Fitting a minibinder to a Vibrio GIY-YIG protein

A protein surface that mixes oily side chains with charged and polar ones poses a chemical problem: a binder has to shield the oily groups from water without leaving the polar ones buried and unpartnered. A 63-residue minibinder faced such a site on a GIY-YIG domain-containing protein from Vibrio.

Target sequence: MNTKQLLQSAEKQLRIADRHQPFAVNWRSNFPHGGGVYVIWESGTPVYVGETSGVHSRMGDLMRPVNHAFTKKVGIENEISDLDLLRQYISDTYQISFIGVDFGRSEIEEYLILRWRKTLINKPTTRLLKGEQYTWVEAVYQTVQE

Starting binder: QPLFNEFPFQLHMLRMLVARLRREGNTKGASEISAIEKRFKASGDPNALTKDEIRLANRYARQ

This is the structural model for those sequences.
Amino acid sequence: MNTKQLLQSAEKQLRIADRHQPFAVNWRSNFPHGGGVYVIWESGTPVYVGETSGVHSRMGDLMRPVNHAFTKKVGIENEISDLDLLRQYISDTYQISFIGVDFGRSEIEEYLILRWRKTLINKPTTRLLKGEQYTWVEAVYQTVQE
Amino acid sequence: QPLFNEFPFQLHMLRMLVARLRREGNTKGASEISAIEKRFKASGDPNALTKDEIRLANRYARQ
């Protein structure tokens, strides 16, 4: 299996994984404490991708705009400054899925940010800003095949 | 059960990191991760990466 196929498999698993309603009662209990990649969905459309060493902890960051860029941007774009209203809006509008990954999280995140760039609100990664994403993918593919 | 902690995926991701670090001229990082990759490959065990090895690999990956 080559690099592209492995990354496409991660994409497939994130699409078929269970979707969780943010901010529901005990909603964070669905998320492991280990590392992973998560996706925030709006009606089947990916709108945010993140990687983290602690998925459970990172989900807590979503509850306040100061702690997570997604929450901040949603508040600004929808002109919602009240925290309770912002949380209710997010809870009603978005769903979250994840995969558990100890290592390779940055590579999966970079791949998905490039692939879904048309619908994501993510800032480009440093590697994407430098235009290096294709170069490292092909170099690694050639090395693994040997 | 984490699908992406499987031995083939983890081994492949270590190799990707080594190649990236070499391309960027980070020879110290490339050497450190290459040593981890060779030991992990020889083990054949998906659980052989230690907590410290995972942490080091992720630190380089985020650079």

Every structure and every change in binding here was predicted by computer, with nothing measured at the bench. Each mutant was made from the running best and compared with it. At first that was the starting design, which had no reliable placement on the target.

1. Swapping binder phenylalanine 9 to glutamine, leucine 14 to methionine and isoleucine 54 to glycine gave a poorer predicted binder. Neither version docked convincingly, so contacts could not explain why. Lost hydrophobic surface, or a flexible glycine in helix 3, may have contributed.

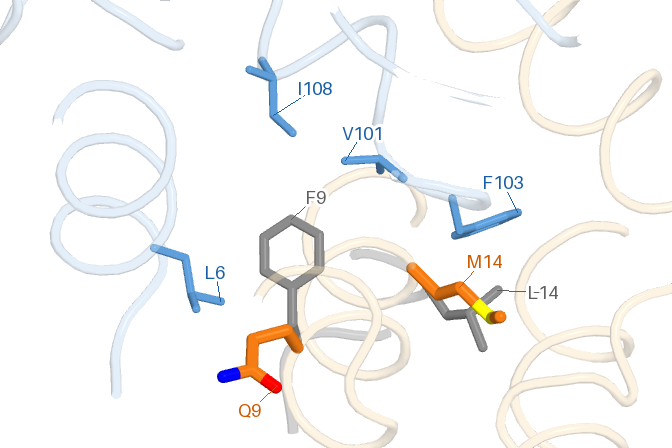
Phenylalanine 9 to glutamine and leucine 14 to methionine, with old side chains gray, new ones orange, and target Leu6, Val101, Phe103 and Ile108 blue. Throughout, dashed lines are the polar contacts of just the one model drawn; the text follows the consensus of the predictions, so the two can differ.

2. Arginine 15 to tyrosine was predicted to be neutral. Trading a positive charge for an aromatic ring in helix 1 left the binder's placement uncertain, and the swap was not kept.

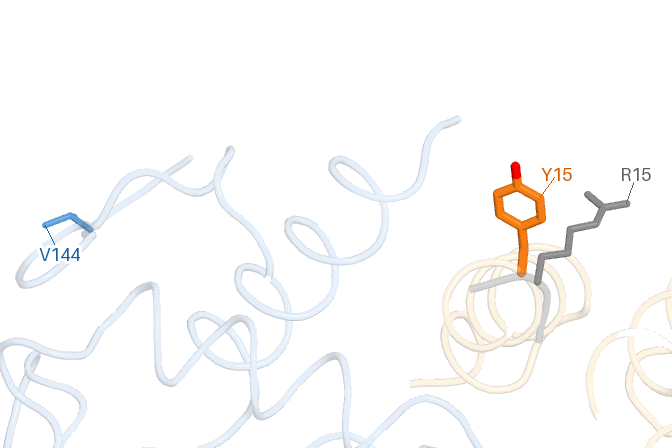
Arginine 15 to tyrosine, with target Val144.

3. Leucine 14 to proline was predicted to be harmful. There were no trustworthy contacts to compare, but proline lacks the backbone NH that helical hydrogen bonding needs, so it may have disturbed helix 1.

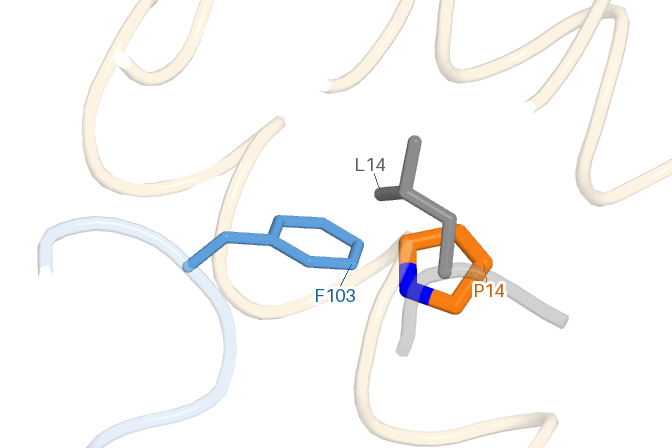
Leucine 14 to proline, with target Phe103.

4. With phenylalanine 9 swapped to tyrosine, predicted affinity was lower. The only addition was a hydroxyl, which is costly to bury without a partner. That explanation remained a guess, since neither design had a settled position on the target.

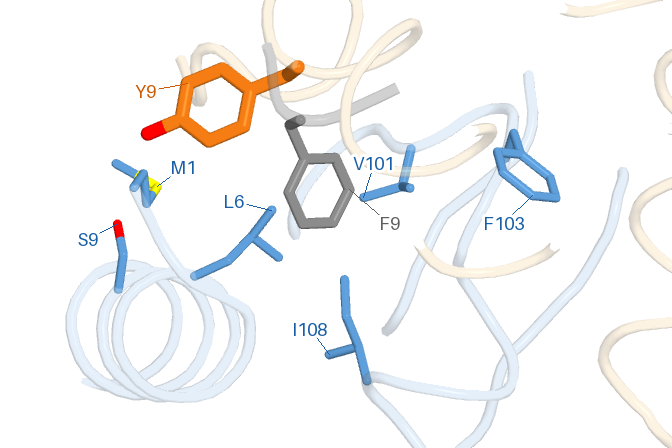
Phenylalanine 9 to tyrosine, with target Leu6, Val101, Phe103 and Ile108.

5. Asparagine 58 to alanine was predicted to destabilize the complex. Alanine usually suits a helix, so the loss of a polar group from helix 3 may have mattered more, though no dependable contacts supported that idea.

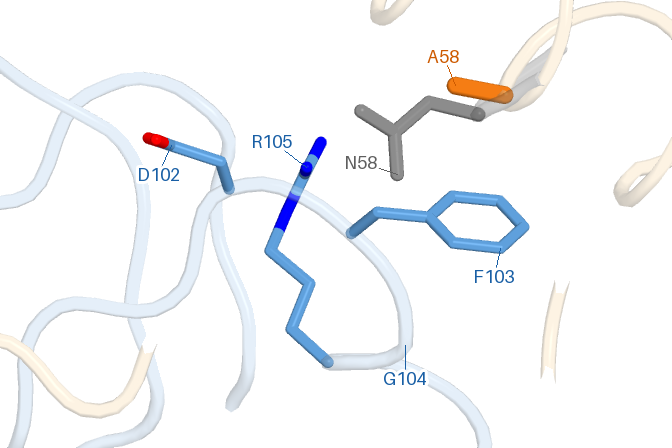
Asparagine 58 to alanine, with target Asp102, Phe103, Gly104 and Arg105.

6. Phenylalanine 9 to aspartate made a poorer predicted binder, again without a clear docking arrangement. Glutamine (alongside other swaps), tyrosine and aspartate were all more polar than phenylalanine and all fared worse, suggesting a preference for a nonpolar side chain here. The starting design remained the running best.

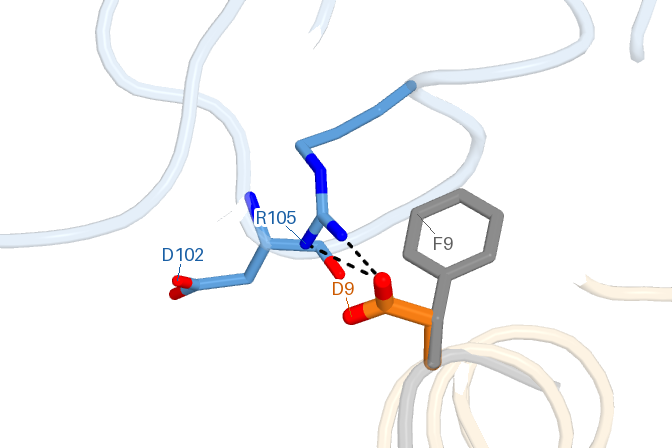
Phenylalanine 9 to aspartate, with the old binder laid onto the new pose and target Asp102 and Arg105 drawn.

7. Glutamine 10 to valine, arginine 55 to alanine and asparagine 58 to aspartate were together predicted to be beneficial. The binder now took a definite position, in which its Asp58 formed a salt bridge with target Arg105. Its Val10 just grazed target Phe103, and its Ala55 made no consistent contact. The charge pair was a plausible source of the gain, perhaps helped by removing the positive arginine one turn away, but no swap was tested alone. All three were carried forward in the new running best.

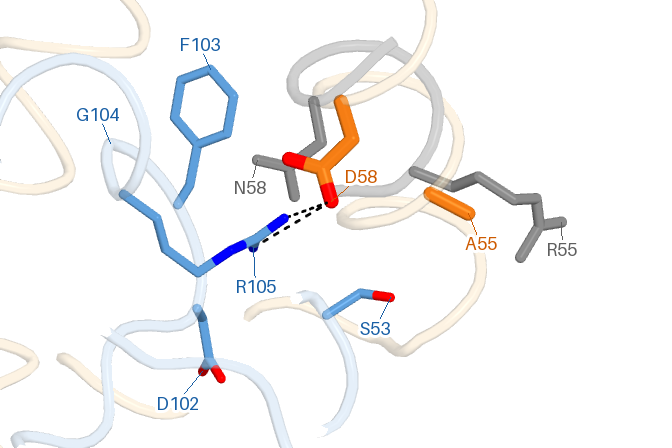
Asparagine 58 to aspartate and arginine 55 to alanine, with target Asp102, Phe103, Gly104 and Arg105.

8. Methionine 16 to asparagine lowered predicted affinity. The methionine had made no lasting contact, whereas the asparagine hydrogen-bonded to target Thr3. However, neighboring binder Leu17 no longer rested against target Phe103. The new bond may have been too little compensation for that lost hydrophobic contact.

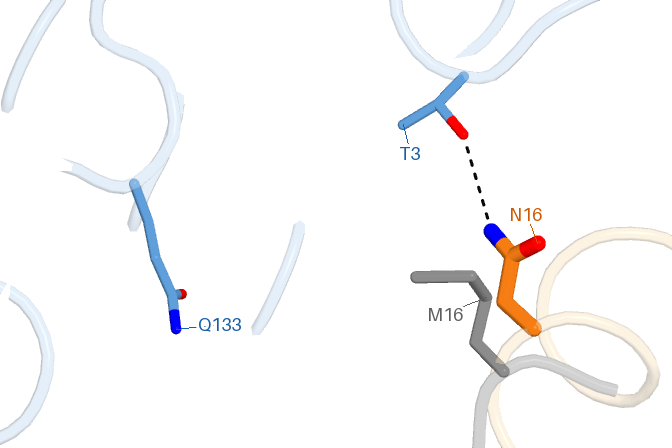
Methionine 16 to asparagine, with target Thr3 and Gln133.

9. Glutamate 6 to tyrosine, proline 8 to valine and isoleucine 54 to asparagine were predicted to be strongly deleterious. Binder Glu6 and Pro8 had only brushed target Ser9 and Leu6, respectively, while binder Ile54 had leaned on target Asp102. The mutant could no longer be placed reliably. Losing the isoleucine's bulk was one possible cause, but so was either swap in helix 1.

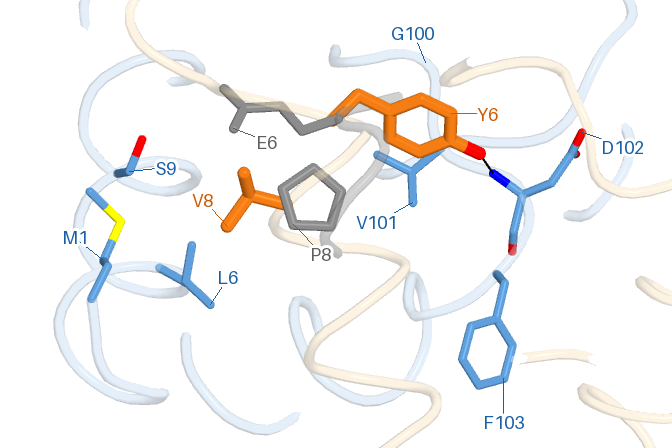
Glutamate 6 to tyrosine and proline 8 to valine, with target Leu6, Ser9, Val101 and Asp102.

10. Phenylalanine 4 to glutamine, methionine 13 to tyrosine and aspartate 58 to tryptophan produced a far poorer predicted binder. In the binder's opening loop, Phe4 had nestled among target Ser9, Ala10, Gln13, Ile99, Val101 and Ile108, its backbone hydrogen-bonded to that of target Gly100. Binder Met13 had covered target Phe103, Gly104 and Glu107, and Asp58 had supplied the salt bridge. With all these changed at once, the defined binding mode vanished, and no single swap could be blamed.

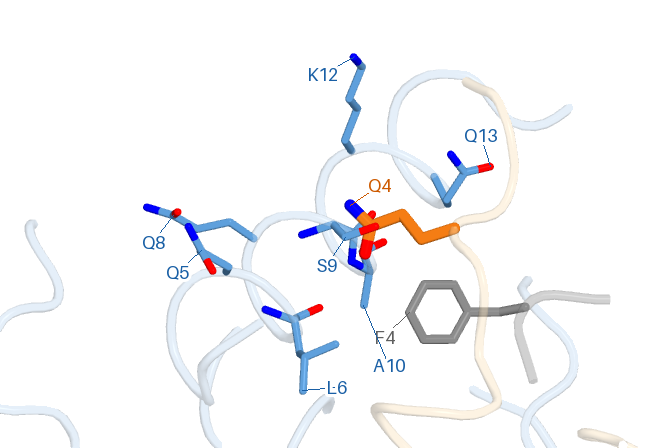
Phenylalanine 4 to glutamine, with the mutant laid onto the earlier design's pose and target Ser9, Ala10, Lys12 and Gln13 drawn.

11. After swaps of phenylalanine 4 to asparagine, asparagine 5 to arginine and histidine 12 to phenylalanine, predicted affinity was much lower. Binder Asn5 had lain against target Val101 and Asp102, hydrogen-bonding to Gly100 and Asp102. Binder His12 had hydrogen-bonded to target Thr3 and touched Leu6. Replacing these polar side chains along with the Phe4 ring may have upset both bonding and packing, and no convincing placement remained.

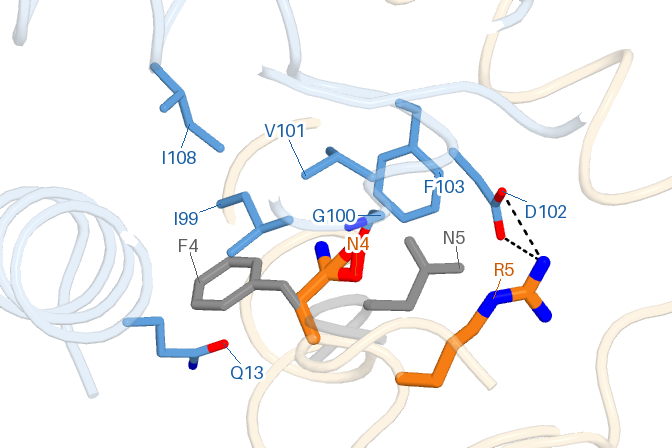
Phenylalanine 4 to asparagine and asparagine 5 to arginine, with target Gln13, Ile99, Gly100, Val101 and Asp102.

12. Methionine 13 to valine was predicted to destabilize the complex severely. The methionine had stretched from helix 1 across target Phe103, Gly104 and Glu107, and with valine the binder lost its settled position. Short, branched valine probably could not reach as far, and it also suits helices less well. The seventh mutant stayed the running best.

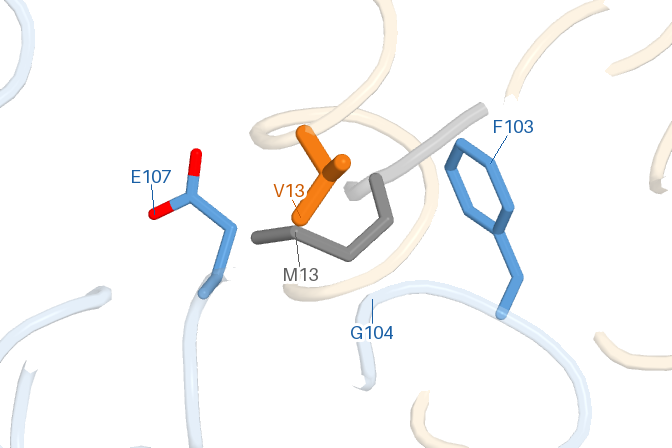
Methionine 13 to valine, with target Phe103, Gly104 and Glu107.

13. Proline 8 to alanine gave a far better predicted binder. Either residue only skimmed target Leu6, but the binder as a whole shifted. Its Leu3 now lay against target Lys12 and Ile16 and made a backbone hydrogen bond to Gln13, while its Asn5 gave up packing and hydrogen bonds with target Asp102. Removing proline's rigid ring from the early part of helix 1 may have let the adjoining loop settle differently. This mutant became the running best.

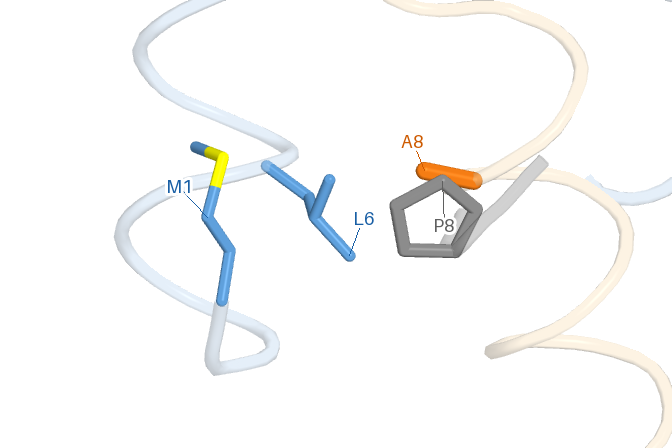
Proline 8 to alanine, with target Met1 and Leu6.

14. Leucine 3 to proline, valine 10 to glutamine and glutamate 37 to leucine were predicted to be harmful. Binder Pro3 only glanced off target Ser9, in place of leucine's contacts with Lys12, Gln13 and Ile16. Binder Val10 had sat against target Phe103, whereas glutamine touched Val101 and hydrogen-bonded to the backbone of Asp102 and Phe103. Position 37, in helix 2, had no regular contact either way. The proline was a likely culprit, although an indirect effect of Leu37 could not be excluded.

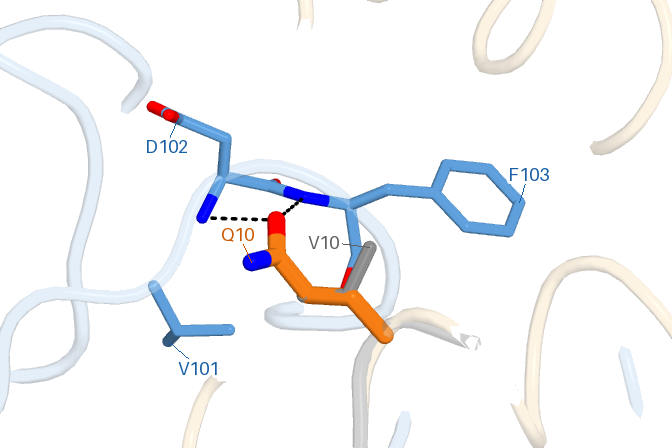
Valine 10 to glutamine, with target Val101, Asp102 and Phe103.

15. Phenylalanine 4 to alanine was predicted to be harmless, with little change either way. The ring's broad packing disappeared, and Ala4 instead made a backbone hydrogen bond to target Gln13. The loop rearranged: the backbones of binder Gln1 and Pro2 bonded to target Gly100 and Gln13, respectively, and binder Leu3 left its earlier partners for target Ala10. These new contacts apparently made up for the ring, so a heavily contacted residue proved replaceable. The running best kept Phe4.

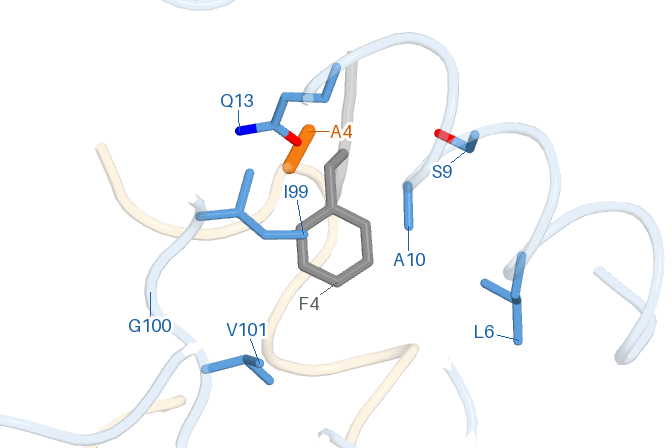
Phenylalanine 4 to alanine, with target Ser9, Ala10, Gln13, Ile99, Gly100 and Val101.

16. Valine 10 to glutamine, methionine 16 to asparagine and arginine 22 to glutamate left predicted affinity about the same. Binder Gln10 again exchanged valine's packing against target Phe103 for contact with Val101 and bonds to the Asp102 and Phe103 backbone. Binder Asn16 hydrogen-bonded to target Thr3, which methionine had only grazed, and binder His12 gained contact with target Asn2. Position 22 made no persistent contact in either form. Asn16 had been harmful in the eighth mutant's prediction, so its cost either depended on the background or was offset here. The swaps were not kept.

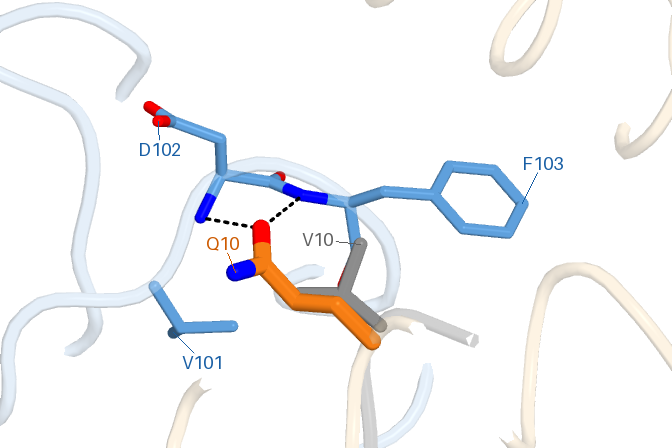
Valine 10 to glutamine, shown with target Val101, Asp102 and Phe103.

The best design overall was the thirteenth mutant, a far better predicted binder than the start, with a confidently modelled interface. It carried proline 8 to alanine, glutamine 10 to valine, arginine 55 to alanine and asparagine 58 to aspartate.

Final binder: QPLFNEFAFVLHMLRMLVARLRREGNTKGASEISAIEKRFKASGDPNALTKDEIALADRYARQ

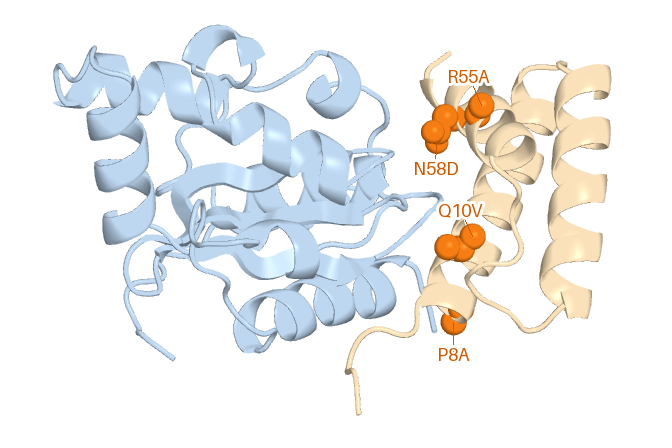
The final complex, with the target pale blue, the binder pale orange and side chains that differ from the start as orange spheres.

The predictions favored a hydrophobic binder face around target Phe103, made of Val10, Met13, Leu14 and Leu17 from helix 1 and Ala57 and Ala61 from helix 3. Single swaps supported a long, flexible side chain at position 13 and a nonpolar ring at position 9, which met target Leu6, Leu7, Val101, Gly104 and Ile108. The favored design also matched the target's polar groups, pairing acidic Asp58 with target Arg105 and His12 with target Thr3, while Ile54 rested on target Asp102, though none of these contacts was tested alone.

Near the binder's N-terminus, the predictions strongly favored alanine over proline at position 8, with Leu3 and Phe4 against the target, although the loop could adapt to losing the ring. They argued against polar residues at position 9, valine at 13, and proline at 14 and possibly at 3. An added hydrogen bond, at position 10 or 16, was not enough to raise predicted affinity in any mutant that showed one.